Stepwise edits to a minibinder against a ChsH2 zinc ribbon protein

The target was a bacterial ChsH2 rubredoxin-like zinc ribbon domain-containing protein.

Target sequence: MIDFSMYELKEPKISAYRCESCGTLYYPAPMVCKTCNCRRDPVTDRGWEKFDLEGPCTLLSWTRLWNLPEGYTKKNMLFGIVEFENGLRASGQLEVDEPKTGMKLVSTVVESDERPGNPVKVFVFKQ

Starting binder sequence: GRERRFLRDLRRLRESYRRESRREFAREMLRFLRRHARFFREDQLRFFREFLRNPDLPLEEFLFVFFHAAAGGLSREYLREFHRLEEEFFGQ

Predicted structure:
């Protein structure tokens, strides 16, 4: 009998990190906590708590990109920088009609095929 | 003239990107953007400055946006050389 619970990991996620010693949050993971100087072992992440970076965020800055290489019918794409409610910042594509600094968005994550055979995860921010 | 200097300085940025720290590259890029501001829209410059103020944001995403913006500011004569430099930034 096939156990489908092993196939439920279809939603991509991007992780952020918390230093367990002092509680300071990071994205991406640092080698050393800047608050308390605790070192992170990049193989084990011992002493560091990993969590999904997701949810409501606020648009800080944005710009428009033209003529994307994949030949989409769209003439352009929006790219932005956001701040999550926990204070962490990230960048990614915007899927909004008219971007405005201060706009409330919700993050999603998609896998990109820019590296065939080794896709990367990127944020997409929606209104 | 000005586009020739743009490409010369862009070659120097390639070396900075390959050999220097994230912080040093950001400093060199901000100098580049200030020197060559005429090639960009003000909204693009504002976005670049904000991006570079955030040391944890991935430079690869910055460069993707930067090269698309810069291509729009160059005359057709220089685009072939420019795209060769773009490829070299990404390790091609």
């Amino acid at each position: 009998m096939i156990d489908f619970s092993m196939y439920e990991l279809k939603e991509p996620k991007i992780s952020a990190y918390r230093c367990e010693s002092c509680g300071t949050l990071y994205y991406p993971a640092p080698m050393v906590c800047k608050t308390c100087n605790c070192r992170r072992d990049p193989v084990t992440d011992r002493g560091w708590e990993k969590f999904d970076l997701e949810g409501p965020c606020t648009l800080l800055s944005w710009t428009r990109l033209w003529n994307l290489p994949e030949g989409y019918t769209k003439k352009n794409m929006l790219f932005g920088i956001v701040e999550f409610e926990n204070g962490l910042r990230a960048s990614g594509q915007l899927e909004v009609d008219e971007p405005k600094t201060g706009m409330k968005l919700v993050s999603t994550v998609v896998e990109s095929d820019e590296r065939p055979g080794n896709p990367v995860k990127v944020f997409v921010f929606k209104q | 003239g000005r586009e020739r200097r743009f490409l010369r300085d862009l070659r120097r940025l390639r070396e900075s990107y390959r050999r220097e720290s994230r912080r040093e590259f950001a400093r060199e890029m901000l100098r580049f953007l200030r020197r060559h501001a005429r090639f960009f829209r003000e909204d693009q410059l504002r976005f670049f400055r904000e991006f570079l103020r955030n040391p944890d944001l991935p430079l690869e995403e910055f460069l993707f946006v930067f090269f698309h913006a810069a291509a729009g500011g160059l005359s057709r004569e220089y685009l072939r050389e420019f795209h060769r430099l773009e490829e070299e930034f990404f390790g091609q």

All structures and binding outcomes described here were predicted computationally, and none was measured experimentally.

Step 1. The starting binder received R41D+E50H+D56M. Its E50 had packed against target S61 and I81 and formed a salt bridge with target R89, while loop residues R41 and D56 only grazed the target. The combination was predicted to be strongly deleterious. H50 lay against target L60, S61 and I81 without the salt bridge, D41 made no lasting contact, and M56 remained peripheral. A bulky ring may suit position 50 poorly, but the cause was unresolved.

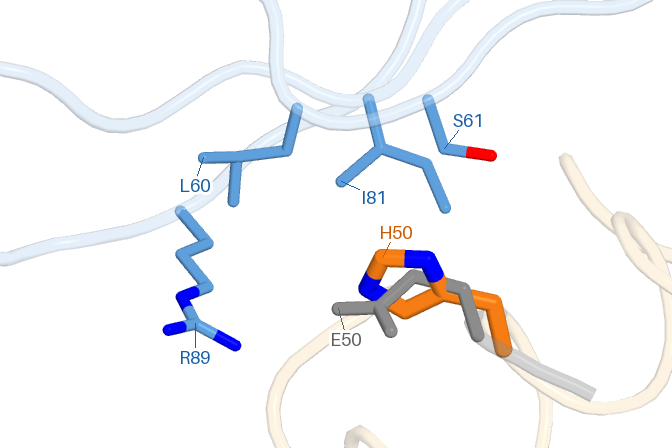
E50H beside target L60, S61, I81 and R89, with the old side chain gray, the new one orange and target residues blue. Throughout, dashed lines are the polar contacts of just the one model drawn; a bond that most other predictions lack is treated as absent in the text.

Step 2. F47G+V65F altered two hydrophobic contacts. Binder F47, in helix 3, had covered target S61, W62, T63, F79, G80 and I81, and V65, in helix 4, had touched target L65 and F79. Affinity was expected to fall sharply. The variant could not be placed reliably on the target. Glycine removes the ring and favors helices poorly, while phenylalanine may have crowded the valine's site.

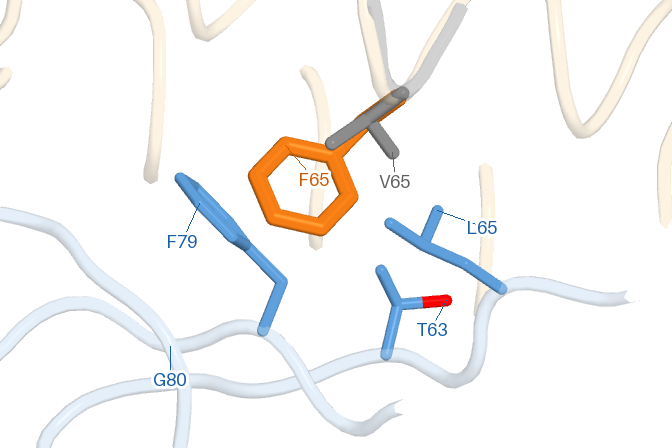
V65F with target T63, L65, F79 and G80, the variant overlaid on the earlier pose.

Step 3. Q44M+F47K changed a helix 3 glutamine that brushed target T63, together with the phenylalanine lying across the target's strands. The pair was predicted to be highly deleterious. No dependable binding arrangement emerged, plausibly because lysine brought a charge to the largely nonpolar surface around target F79 and I81.

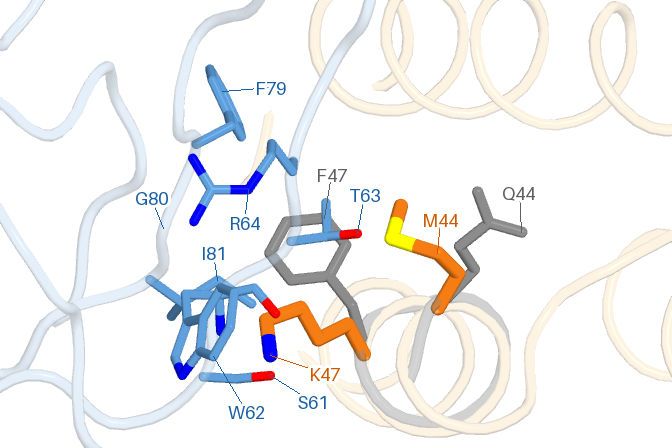
F47K and Q44M overlaid on the earlier pose, with target S61 to R64 and F79 to I81.

Step 4. In D56W+E61A, the binder's D56 had lain lightly against target Y27 and P28, and its E61 had packed on target F79 and hydrogen-bonded to S91. These edits were expected to reduce affinity greatly. W56 reached target Y26, P30 and K34, and binder F64 met target F79, but A61 scarcely reached S91. The added packing may not have compensated for the lost hydrogen bond.

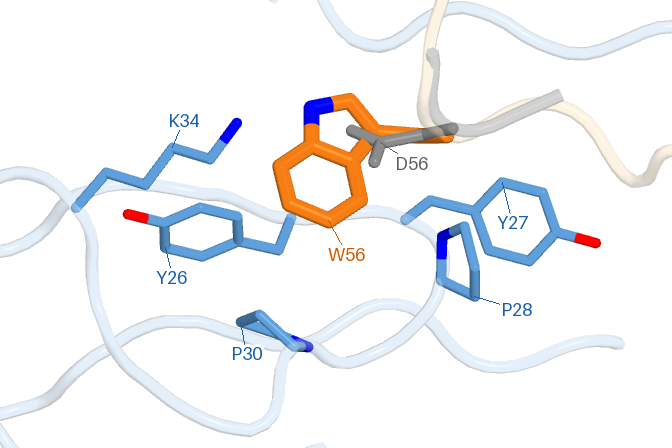
D56W among target Y26, Y27, P28, P30 and K34.

Step 5. R41H+D43N+F47E replaced two binder residues in marginal contact near target T63, along with the broadly packed F47. The predicted effect was strongly deleterious, and the binder's position became uncertain. A carboxylate is costly to shield from water, so glutamate was probably a poor match for the surface the ring had covered.

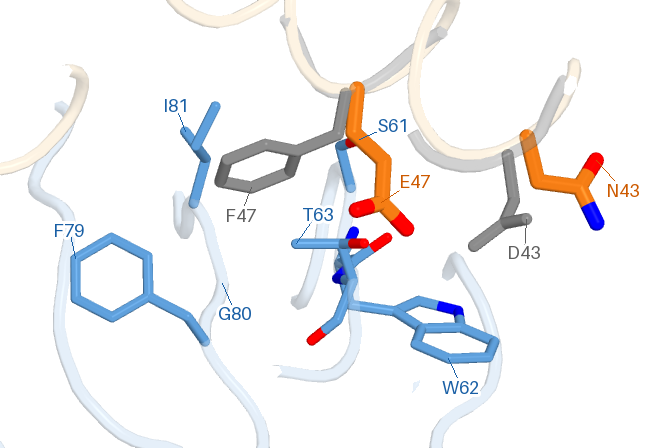
F47E and D43N overlaid on the earlier pose, with target S61 to T63 and F79 to I81.

Step 6. F47L+F51I+N54D exchanged both binder phenylalanines adjoining target I81, of which F51 also touched target S91, and the loop asparagine that hydrogen-bonded to target R89. A large reduction in affinity was expected. No reliable complex was obtained. Leucine and isoleucine preserve hydrophobicity, so the size and flatness of the rings may have mattered, although N54D could also have contributed.

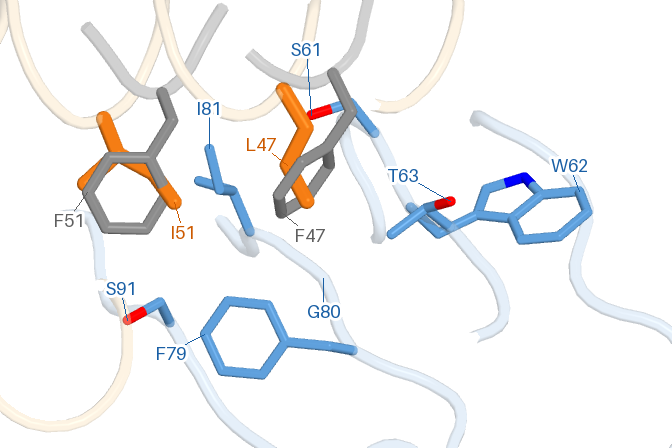
F47L and F51I with target S61 to T63, F79 to I81 and S91.

Step 7. F47H+E50D was applied to the helix 3 face, where F47 spanned the target's strands and E50 paired with target R89. This was predicted to be deleterious. Both new residues hydrogen-bonded to target S61, but H47 lost target F79, which binder F64 now touched, and D50 lost I81 and R89. The smaller, more polar histidine ring may have covered the hydrophobic patch less well. The starting binder remained the best design so far.

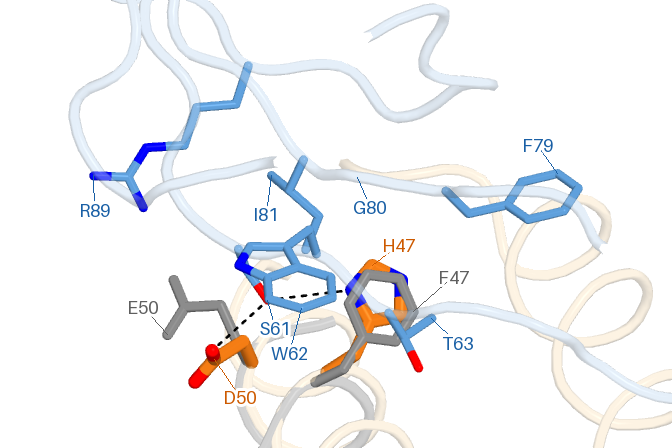
F47H and E50D with target S61 to T63, F79 to I81 and R89.

Step 8. Q44L+N54K+L57F involved the binder's faint contact with target T63, its hydrogen bond to target R89, and the loop leucine resting on target I81, R89 and A90. The set was expected to reduce affinity markedly. F57 found no stable contact, K54 touched R89 without the hydrogen bond, and binder V65 left target L65, although binder R41 and E42 reached target W66. Phenylalanine may not have fitted the leucine's site, and lysine beside arginine could have been repulsive.

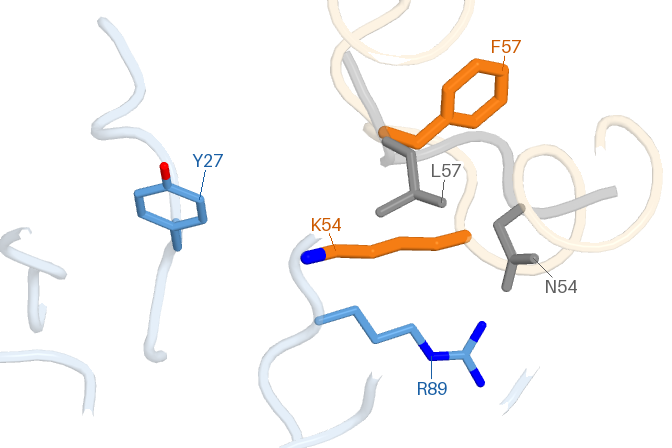
L57F and N54K with target Y27 and R89, the earlier binder overlaid on the new pose.

Step 9. F47M+E50T+N54Q changed the binder's central ring and both of its polar partners for target R89. A strongly deleterious effect was predicted. M47 kept the ring's contacts except target G80, T50 packed on target S61 and I81, and Q54 merely leaned on R89. Binder L57 lost target I81 as P58 gained target P28. Looser packing and the absence of any polar bond to R89 were plausible causes.

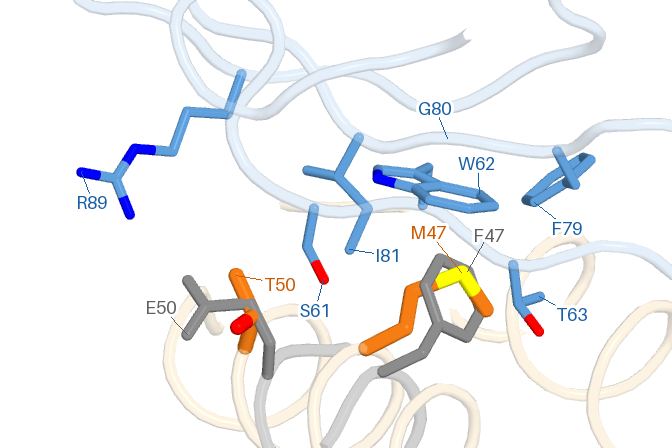
F47M and E50T with target S61 to T63, F79 to I81 and R89.

Step 10. R41W+F47W+L57R substituted a loop arginine at the edge of target W66 and the two binder residues that packed on target I81 from positions 47 and 57. Affinity was expected to drop steeply. The model settled on no trustworthy placement. Tryptophan may have been too large at 47, and R57 would have approached the like-charged target R89.

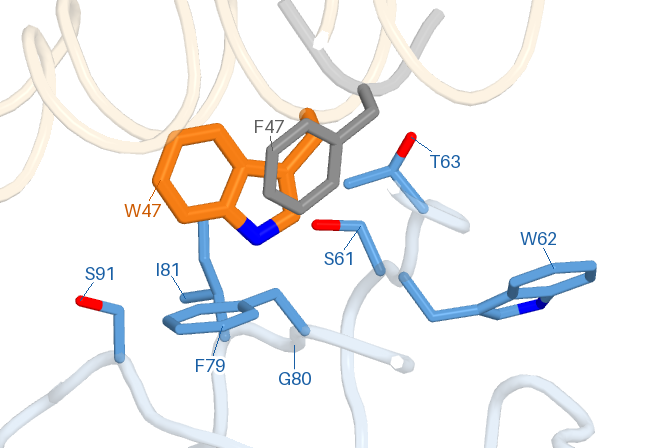
F47W with target S61 to T63, F79 to I81 and S91.

Step 11. E50D+E60R shortened the glutamate that contacted target S61, I81 and R89 and reversed the charge of a helix 4 residue with no persistent target contact. The pair was predicted to be beneficial and became the best design so far. D50 hydrogen-bonded to target S61, giving up I81 and the salt bridge, while R60 still made no lasting contact. The short carboxylate may suit the serine hydroxyl, though an indirect effect of R60 was also possible. This result pointed to F47H as the likelier liability in step 7.

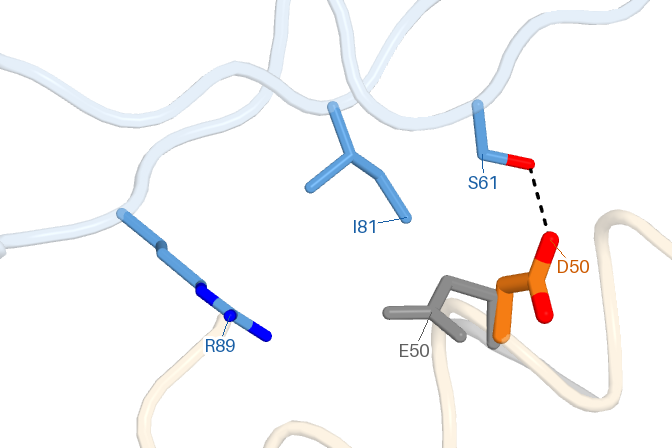
E50D with target S61, I81 and R89.

Step 12. R41E+F51I+H68W was added to the design carrying E50D+E60R. Binder R41 had skimmed the target near W66, F51 had touched target I81 and S91, and H68 had rested on target L65 and P69. The edits were expected to reduce affinity substantially. W68 packed widely, reaching target L68, Y72 and M77, and hydrogen-bonded to the backbone of target W66 and N67. However, E41 and I51 made no stable contact, and binder N54 lost its bond to target R89. Gains at the edge apparently did not offset losses on the strands.

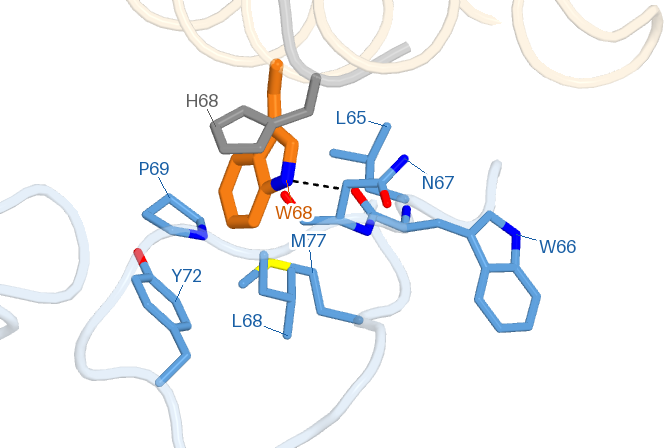
H68W with target L65 to P69, Y72 and M77.

Step 13. D56P+E61F replaced two acidic binder residues. In the best design so far, D56 formed a salt bridge with target K34 and E61 a hydrogen bond with target S91. The change was predicted to be severely deleterious, leaving the complex poorly defined. Neither new side chain could make those bonds, and proline may also have distorted the binder's loop.

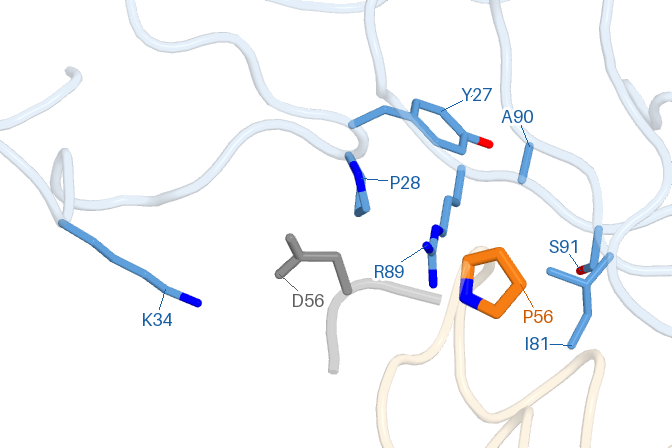
D56P overlaid on the earlier pose, with target Y27, P28, K34, I81, R89, A90 and S91.

Step 14. F47G+D50E+E61F affected the binder's ring over target F79 and I81 and its hydrogen bonds to target S61 and S91. Much lower affinity was expected. No convincing arrangement was found, as in the earlier variants containing F47G or E61F. Removing a hydrophobic anchor together with polar bonds probably left too little to orient the binder.

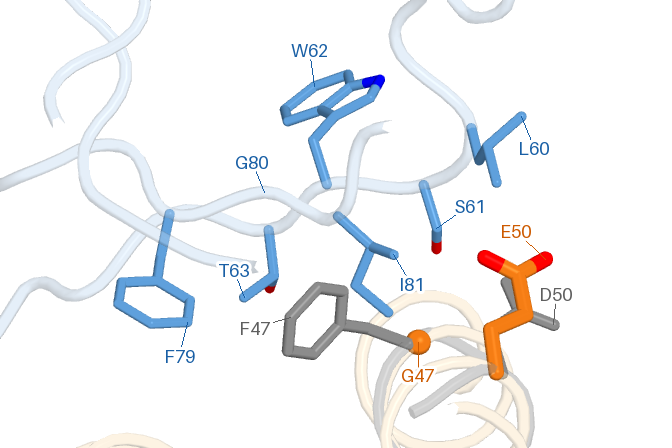
F47G and D50E overlaid on the earlier pose, with target L60 to T63 and F79 to I81.

Step 15. D50E+L57F+V65I changed the aspartate bonded to target S61, the leucine on target I81, R89 and A90, and the valine on target L65 and F79. Together they were predicted to be strongly deleterious. E50 regained the salt bridge with R89 and I65 kept the valine's partners, but F57 again disengaged and binder N54 lost its bond to R89. The resemblance to step 8 suggested that this site accommodated leucine better than an aromatic ring.

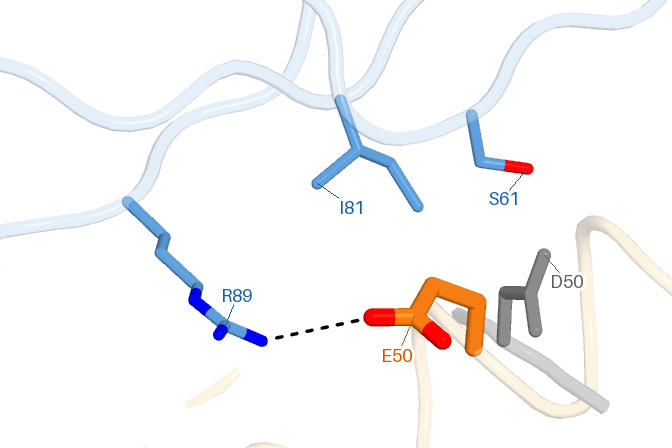
D50E with target S61, I81 and R89.

Step 16. F47Y+V65W+H68F placed new aromatic residues at the binder's main strand contact and at the two helix 4 positions touching target L65. This was expected to reduce affinity considerably. Y47 retained all the phenylalanine's partners, W65 moved from target L65 toward G92 while keeping F79, and F68 spread onto target L68, Y72, M77 and F79. The contacts offered no clear explanation, though a buried hydroxyl or crowding of helix 4 was conceivable.

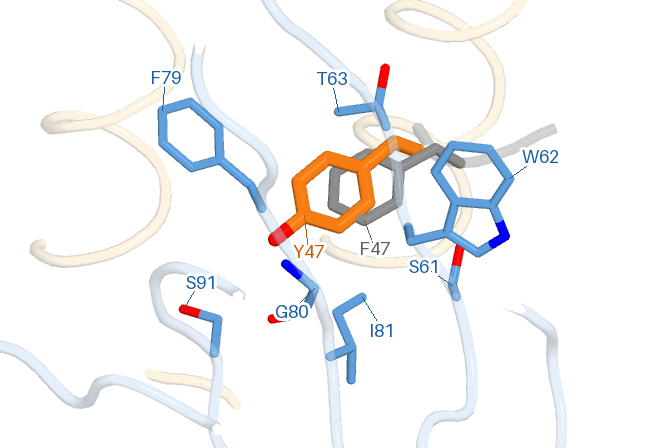
F47Y with target S61 to T63, F79 to I81 and S91.

Step 17. F47L+F51Y+F64Y replaced the two binder rings flanking target I81 and a helix 4 ring that touched target M77. The prediction was again strongly deleterious. L47 lost target G80, Y51 added target F79 and a hydrogen bond to S91, and Y64 left M77 for target I2, F4 and Y7. That shift toward the target's N-terminus may have reflected a poorer seating of helix 4.

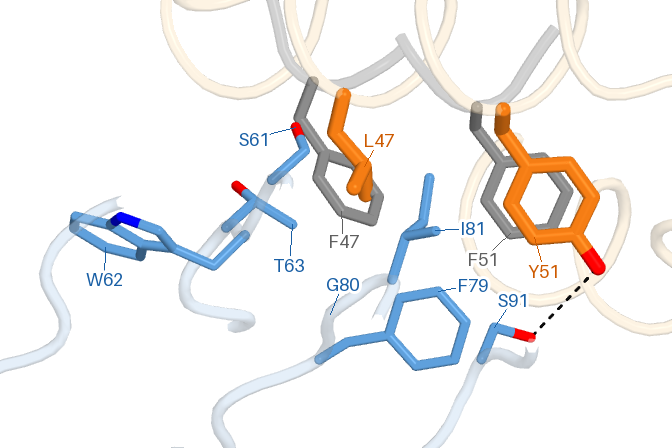
F47L and F51Y with target S61 to T63, F79 to I81 and S91.

Step 18. F51I+A71Y altered the ring on target I81 and S91 and a helix 4 alanine just within reach of target N67. A large loss of affinity was expected. Y71 packed on target L68 and P69, and binder R41 on target W66, whereas I51 kept only I81. As in step 12, isoleucine may have underfilled the phenylalanine's site, although the tyrosine's effect could not be separated.

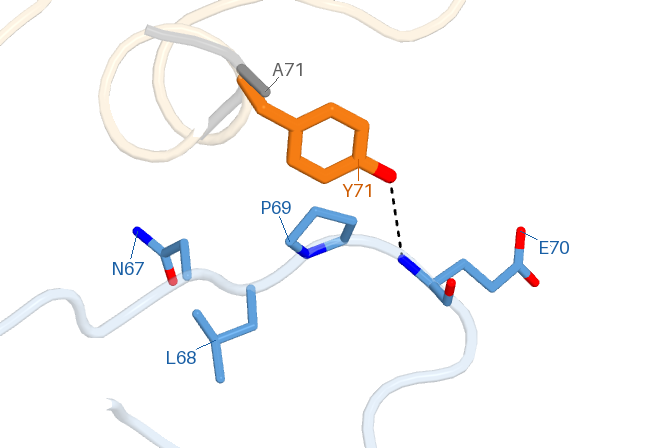
A71Y with target N67, L68, P69 and E70, the earlier binder overlaid on the new pose.

Step 19. In Q44N+H68I+A71Q, binder Q44 had lightly touched target T63 and R64, H68 had packed on target L65 and P69, and A71 had grazed target N67. The combination was expected to enhance affinity and was retained. N44 and its binder neighbor D43 hydrogen-bonded to target T63 and the backbone of R64, and binder R41 packed on target W66. I68 kept the histidine's partners, while Q71 bonded to the backbone of N67. The gain plausibly came from securing exposed polar groups without disturbing the hydrophobic center, but no edit could be credited alone.

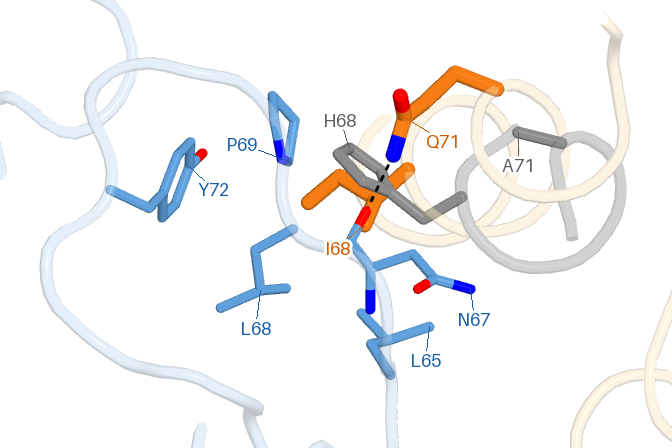
H68I and A71Q with target L65, N67, L68, P69 and Y72.

The best design overall carried Q44N+E50D+E60R+H68I+A71Q. It had a confidently modelled interface and was predicted to bind far better than the starting binder.

Final binder sequence: GRERRFLRDLRRLRESYRRESRREFAREMLRFLRRHARFFREDNLRFFRDFLRNPDLPLREFLFVFFIAAQGGLSREYLREFHRLEEEFFGQ

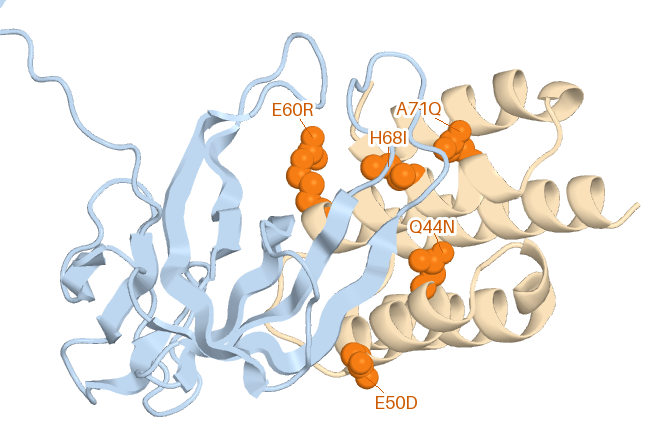
The whole final complex, with the target pale blue, the binder pale orange and side chains differing from the start as orange spheres.

The predictions favored a hydrophobic center on the target's strands, with phenylalanine at binder 47 over target S61 to T63 and F79 to I81, phenylalanine at 51 against target I81 and S91, and leucine at 57 beside target R89 and A90. Every variant that changed one of these fared worse, although always with other edits present. On helix 4, binder F64, V65 and I68 supplied nonpolar cover for target M77, F79, L65 and P69.

Around this center, the predictions favored well-placed polar side chains: binder D43 and N44 for target T63 and the R64 backbone, D50 for target S61, N54 for R89, D56 for K34, E61 for S91 and Q71 for the N67 backbone. The salt bridge from position 50 was dispensable. Binder R60 ended near the like-charged target R115, so its value remained uncertain. The predictions argued against glycine or charge at 47, against replacing the polar partners of target R89, K34 and S91, and against large aromatics at 56, 57, 61, 65, 68 or 71, even where they added contacts.